# An antibody Fv against a Rhodococcus colicin D immunity domain protein

The target was a colicin D immunity protein domain-containing protein from Rhodococcus, possibly one domain of a longer chain. The site covered a helical face and adjoining loops.

Target sequence: MSAIGRAAEQALIFIPTIEAFVDGRNNADVFEKAYLRLVKRTPGILEREVSEIVNGLFGDVDAYVAEDRLRGDDDLDAGQLLTCATAALVKLRQLSRDG

Starting Fv: VH: QVQLVQSGAEVKKPGASVKVSCKGSGYTFLASFVHWVRQAPGQRLEWIGEILFLLRSTKYNQKFKGRVTLTVDISASTAYMELSSLRSEDTAVYYCARMSNLVGGFLDIWGQGTLVTVSS VL: DVVMTQSPLSLPVTPGEPASISCRSSQSLLDDLGDNYLNWYLQKPGQSPQLLIYGASNRFSGVPDRFSGSGSGTDFTLKISRVEAEDVGVYYCMQSLQLPWTFGQGTKVEIK

Predicted structure:
């Protein structure tokens, strides 16, 4: 049994890692690994609103392929991943303010 | 610039408890795992435990099972480590540190350390 | 617990010369994404530990390029290409793959 905070607190857990990528402090490869590890380390069951955003971005990260020649039509490049991360960041910021 | 500030040195008798504080700033501290590490004189660094600040989720080194409690006060932006049933071998400098989520899971920002001396 | 073993434990050095510190773990420190959870810290006299290298080979921000890390799995090395006076202190390797996190014994580097 794990301690689960409110949706606003849960959203705050993910914001710094996503911000670092969106703000250009970390590149897509660094972000991919940091995000996957954060999701793995975060305990408990997330509230639905947070879970939907976090799992959506997890899927986007999973579709990211760094090498152009290895990337298929359904894969994301770094710019597309940045777009996904920016959208997730906006949603998480909203949730962190609403709580 | 993030700065972790710990409470001052403590002198305790065997059997007592000590509570060390660790104050940080900014939302990145609140959104992070805070780790506690100690170093007895002349010894290697020893991991005590971690707490995910906002969710209060803890994990402990089993060596300290039952004697250590990690807590937070969100409004004070402060993490705490309490060690009970003190004995002389608990004499050490106690550090708090913030974990980075980057490759390798490392401690990038440390407190200045708190000397706890346990003597009769 | 993962046992971390450093050698040498004492390393007197002449300024300007290279230095090398070995760290061995009792278990592989590779995760499922292929990254090593091995970090190097320097603790200067009277100070908190400071991070030098993370993920076996990544220099932390502000760390001089004379410091480099290498190795994978269970065997790791920290190298200082040209030791300077400010490099004295105790160097620790630390694994962060499995709880509890564990440190090596430390290697005391001093000027001879």

Binder residues are marked HC (heavy chain) or LC (light chain), and numbering is sequential along each chain. All structures and outcomes were computed from predicted interfaces, not measured. Each round began from the current lead, the best design up to that point.

## CDR-H2 and neighboring HC loops

Round 1, HC Leu54→Ala, gave a predicted gain and became the current lead. The leucine had rested against target Glu9, Leu12 and Ile13, whereas alanine only grazed Glu9 and Ile13. In exchange, HC Ala31 reached target Leu12, HC Leu55 met target Glu9, and LC Leu33 met target Lys33. Removing bulk probably let the surrounding loops settle closer.

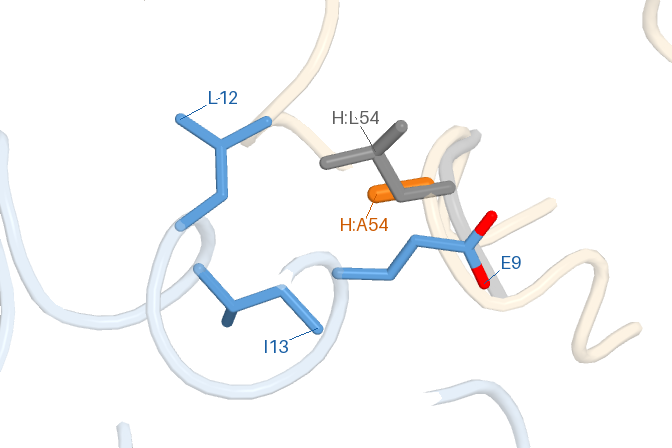
HC Leu54→Ala beside target Glu9, Leu12 and Ile13, with the old side chain gray, the new one orange and target residues blue. Here and below, any dashes link polar atoms that lie close in one sampled model; a bond that most other predictions lack is treated as absent in the text.

Round 2 combined HC Thr28→Ile, Ser57→Ala and Gly105→Leu. Predicted affinity increased, and all three were kept. HC positions 28 and 57 still touched target Pro16 and Pro43, respectively, now with nonpolar groups suited to proline rings. HC Leu105 added contact with target Arg41, although LC Asp31 lost its salt bridge to target Arg37. No single substitution could be credited.

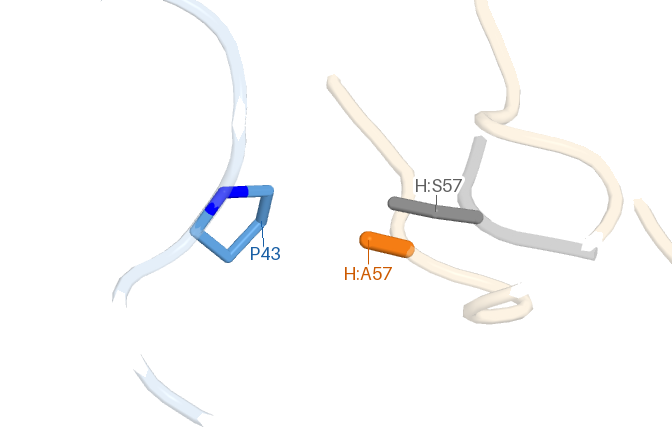
HC Ser57→Ala beside target Pro43.

In round 3, HC Ala54→Tyr with Ala57→Val was computed to be strongly unfavorable, and both were dropped. Tyrosine covered target Glu9, Leu12 and Ile13, as the original leucine had, while valine stayed on target Pro43. HC Ala31 lost target Leu12, consistent with bulk at HC position 54 holding its neighbors away, though valine may have contributed.

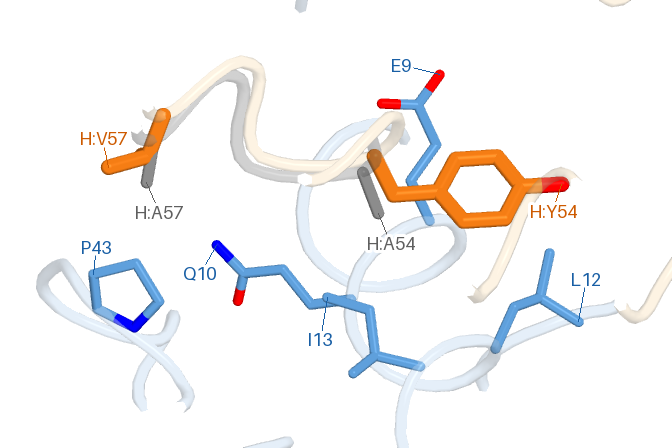
HC Ala54→Tyr and Ala57→Val with target Glu9, Leu12, Ile13 and Pro43.

## The LC loops and CDR-H2

Round 4 paired LC Tyr37→Leu with Phe60→Ala, which was predicted to be advantageous and gave the next current lead. Leucine gave up the tyrosine's contact with target Arg37, and LC position 60 had no consistent contact either way. Gains appeared elsewhere, with HC Tyr27, Leu30 and Ala31 meeting target Glu19, Leu12 and Ile13, respectively. The Fv may have shifted, but the local contacts did not explain the result.

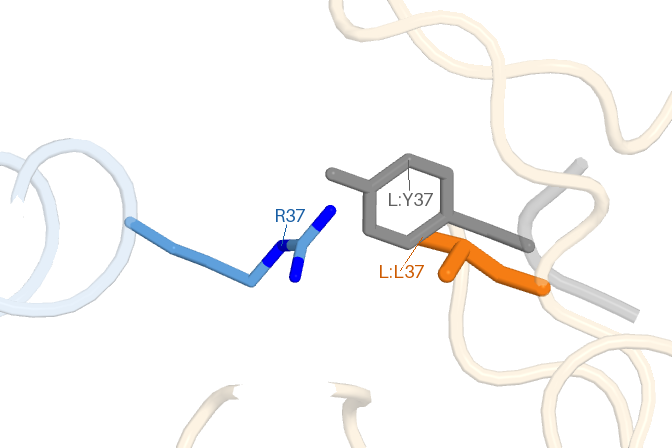
LC Tyr37→Leu beside target Arg37.

Round 5, HC Arg56→Thr with LC Leu33→Val, produced a large predicted loss and was discarded. Threonine could not replace the arginine's salt bridge to target Glu9. The leucine had lain across target Lys33, Leu36 and Arg37, with a backbone hydrogen bond to Lys33, while the shorter valine merely brushed Arg37. Either loss could have mattered.

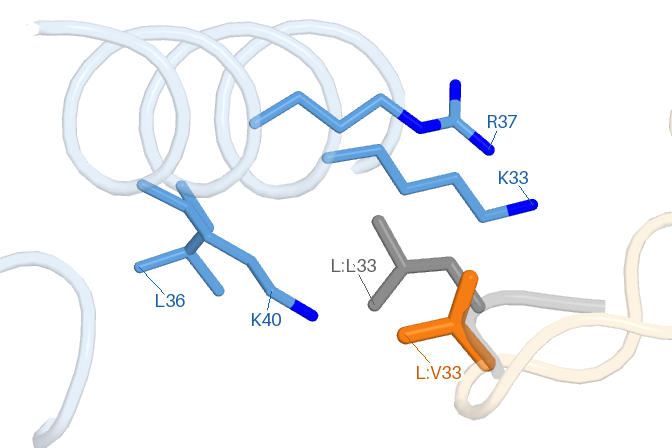
LC Leu33→Val with target Lys33, Leu36, Arg37 and Lys40.

With HC Leu52→Phe and Arg56→Ser in round 6, predicted affinity decreased sharply, so the current lead stood. Phenylalanine kept target Thr42 but traded Ile13 for Pro43, and serine lost the salt bridge to target Glu9. Sharing that loss with round 5 suggested the charge pair was valuable, although neither round isolated it.

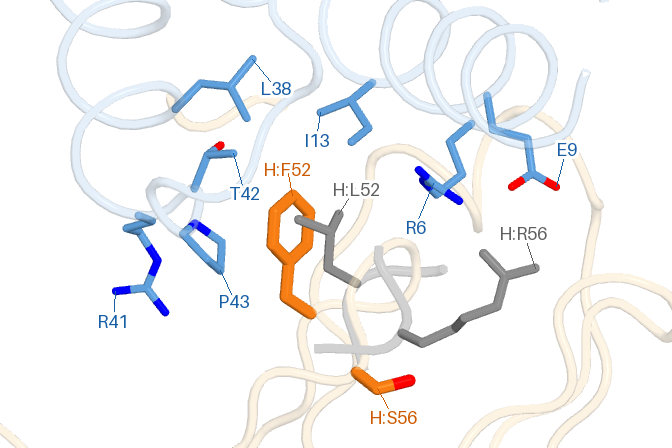
HC Leu52→Phe and Arg56→Ser with target Glu9, Ile13, Thr42 and Pro43.

## Around CDR-H3

Round 7 introduced HC Phe106→Asp, HC Leu107→Phe and LC Leu99→Ser. The set was expected to hurt and was not kept. None of these positions consistently touched the target before or after. Contacts elsewhere came and went, including the loss of HC Leu102 against target Arg37, so the cause may have been an indirect change in loop support.

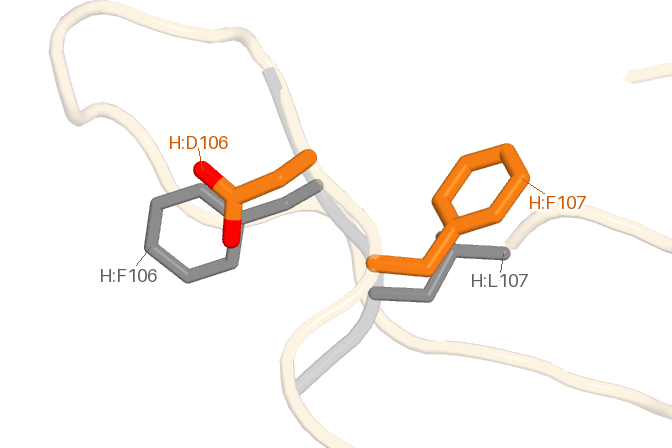
HC Phe106→Asp and Leu107→Phe, with no target residue near enough to draw.

Round 8 introduced HC Phe53→Leu and Asn101→Leu, a pair computed to be favorable and carried forward. HC position 53 stayed off the target, but HC Leu101 reached target Leu38, a hydrophobic match where asparagine had lacked a stable partner. HC Ile28, Leu30 and Leu102 also gained target Leu12, Glu9 and Thr17, respectively. Together these apparently outweighed losses such as the hydrogen bond from HC Tyr27 to target Glu19.

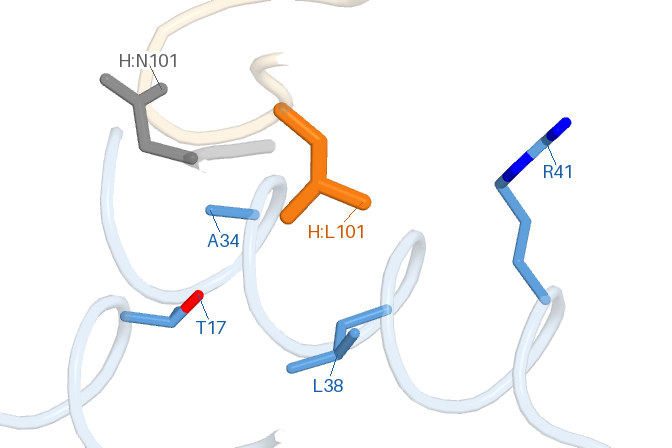
HC Asn101→Leu among target Thr17, Ala34, Leu38 and Arg41.

## Around CDR-H1 and CDR-L1

In round 9, HC Leu30→Thr with LC Leu37→Phe brought a predicted loss, leaving the current lead unchanged. HC Leu30 had contacted target Glu9 and Leu12, but threonine scarcely reached Leu12. Phenylalanine restored aromatic contact with target Arg37, which evidently did not rescue the pair.

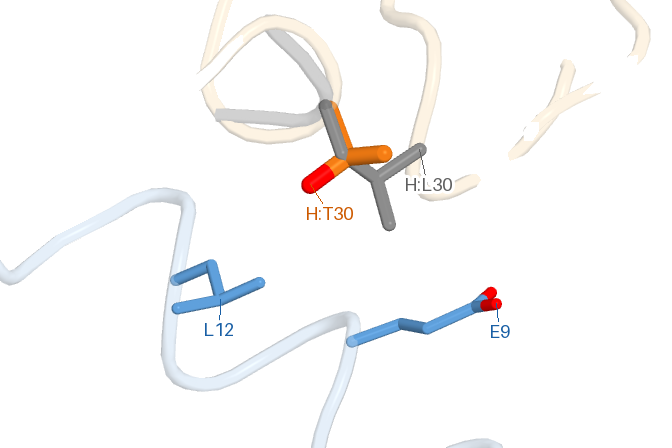
HC Leu30→Thr beside target Glu9 and Leu12.

Round 10 combined HC Leu30→Arg, HC Arg56→Lys and LC Leu33→Gln, and was rejected because it was predicted to be very damaging. HC Arg30 kept target Leu12 but formed no salt bridge to nearby Glu9. HC Lys56 lost the existing bridge despite retaining the charge, perhaps for lack of arginine's reach. The polar LC Gln33 held target Lys33 but released Leu36 and Arg37.

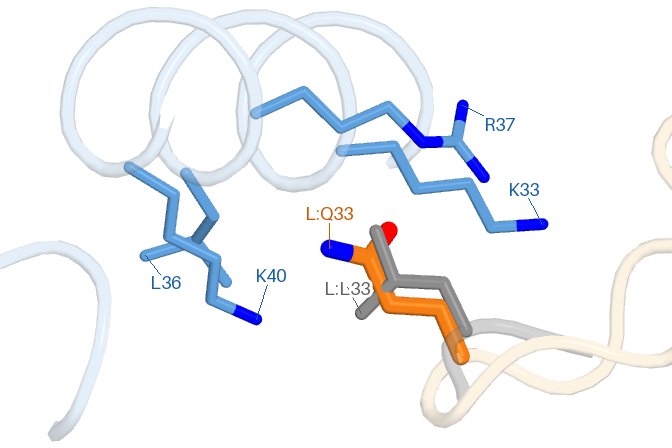
LC Leu33→Gln with target Lys33, Leu36, Arg37 and Lys40.

HC Leu30→Asn, Leu55→Gly and Gly104→Trp, in round 11, were expected to hurt badly and were set aside. HC Leu55 had nestled among target Gln10, Ile13, Pro43 and Leu46. Glycine offered only a backbone hydrogen bond to target Glu9, probably poor compensation for vacating that largely hydrophobic patch. Asparagine just skimmed target Leu12, and tryptophan, for all its size, only grazed target Arg37.

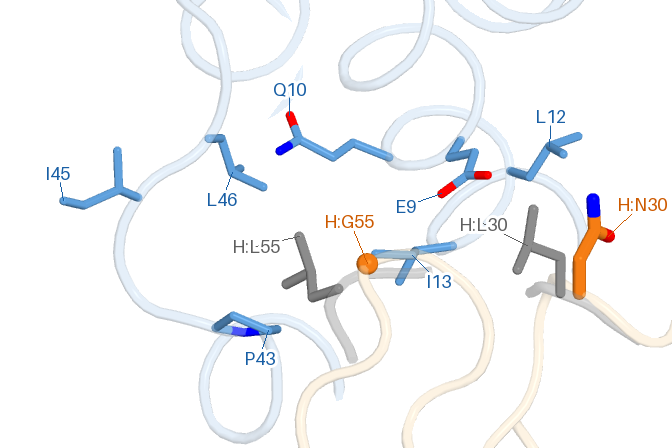
HC Leu55→Gly and Leu30→Asn with target Glu9, Gln10, Leu12, Ile13, Pro43 and Leu46.

Round 12, HC Ala31→Trp with LC Leu33→Glu, gave a large predicted loss and was not adopted. The Fv could not be placed reliably, so the new contacts were unknown. Tryptophan may have been too large for alanine's place against target Leu12 and Pro16, and glutamate may have suited target Leu36 poorly despite the positive charges nearby.

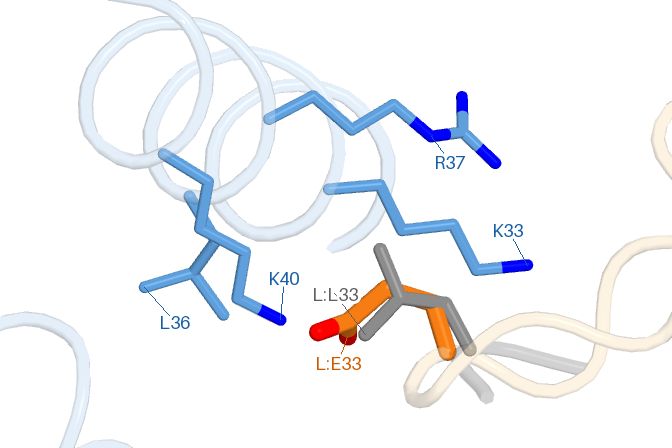
LC Leu33→Glu with target Lys33, Leu36, Arg37 and Lys40.

## Around target Arg41 and Arg37

Round 13 tested HC Phe33→Lys and Glu50→Asp. Predicted affinity decreased steeply, and neither was retained. Phenylalanine had lain against target Arg41 while glutamate paired with its charge. Lysine brought a like charge and hardly any contact, and aspartate lost the salt bridge, presumably because it was one carbon shorter.

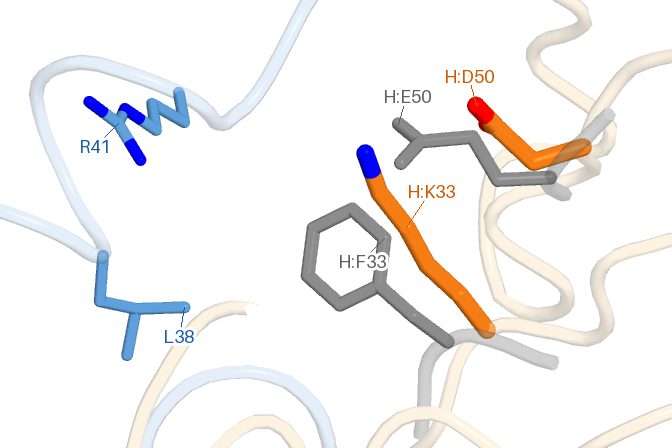
HC Phe33→Lys and Glu50→Asp beside target Leu38 and Arg41.

In round 14, HC Met99→Glu, HC Leu101→Phe and LC Ala60→Phe were predicted to be tolerated, with essentially no change, so the current lead stayed. Glutamate replaced methionine's packing against target Arg41 with a salt bridge. HC position 101 switched from target Leu38 to Pro16, and LC position 60 remained out of contact. Gains and losses may have cancelled.

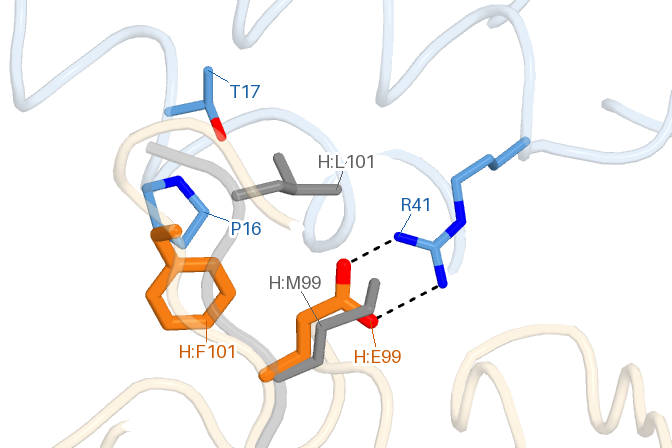
HC Leu101→Phe and Met99→Glu with target Pro16, Thr17 and Arg41, the old binder overlaid on the new pose.

Round 15, HC Leu102→Tyr with LC Asp31→Glu, was computed to be unfavorable and was dropped. Tyrosine kept target Thr17 and added Ala34, while glutamate preserved a salt bridge to target Arg37. However, LC Asp32 lost its bridge to target Lys40, and LC Asp35 its packing against target Lys33, so the cost may have fallen on neighbors.

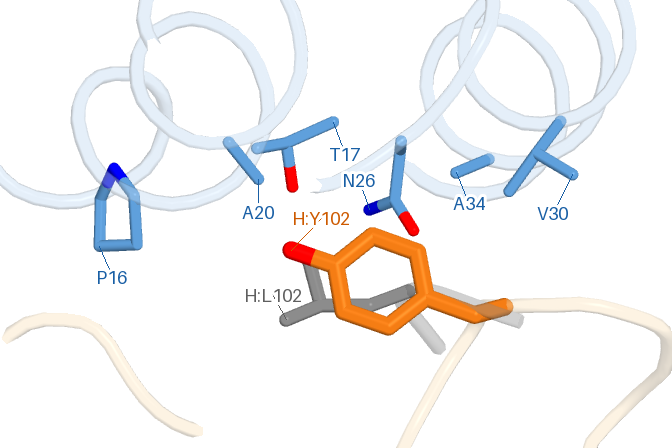
HC Leu102→Tyr with target Pro16, Thr17, Val30 and Ala34.

## The whole interface

The design from round 8 was the best overall, with a large predicted gain over the start and a confidently modelled interface. It carried HC Thr28→Ile, Phe53→Leu, Leu54→Ala, Ser57→Ala, Asn101→Leu and Gly105→Leu, plus LC Tyr37→Leu and Phe60→Ala.

Final Fv: VH: QVQLVQSGAEVKKPGASVKVSCKGSGYIFLASFVHWVRQAPGQRLEWIGEILLALRATKYNQKFKGRVTLTVDISASTAYMELSSLRSEDTAVYYCARMSLLVGLFLDIWGQGTLVTVSS VL: DVVMTQSPLSLPVTPGEPASISCRSSQSLLDDLGDNLLNWYLQKPGQSPQLLIYGASNRASGVPDRFSGSGSGTDFTLKISRVEAEDVGVYYCMQSLQLPWTFGQGTKVEIK

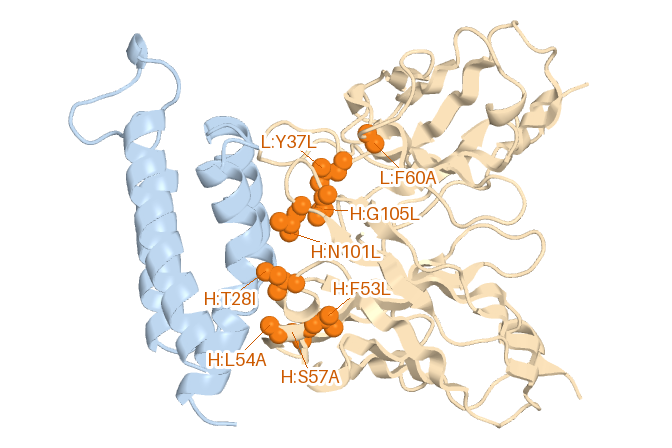
The final complex, with the target pale blue, the binder pale orange and side chains that differ from the start as orange spheres.

The predictions favored aliphatic packing: HC Ile28 and Leu30 on target Leu12, HC Leu52 and Leu55 around target Ile13, HC Leu101 on target Leu38, and LC Leu33 on target Leu36. They favored small side chains at HC positions 31, 54 and 57, although only position 54 was tested alone.

They also favored matched charges, with HC Arg56 facing target Glu9, HC Glu50 and the aromatic HC Phe33 meeting target Arg41, and LC Asp31, Asp32 and Asp35 facing the target's patch of Lys33, Arg37 and Lys40. The changes to avoid, judged mostly from combined substitutions, were enlarging the small residues, shortening the salt-bridging side chains, and making HC Leu30, HC Leu55 or LC Leu33 smaller or polar.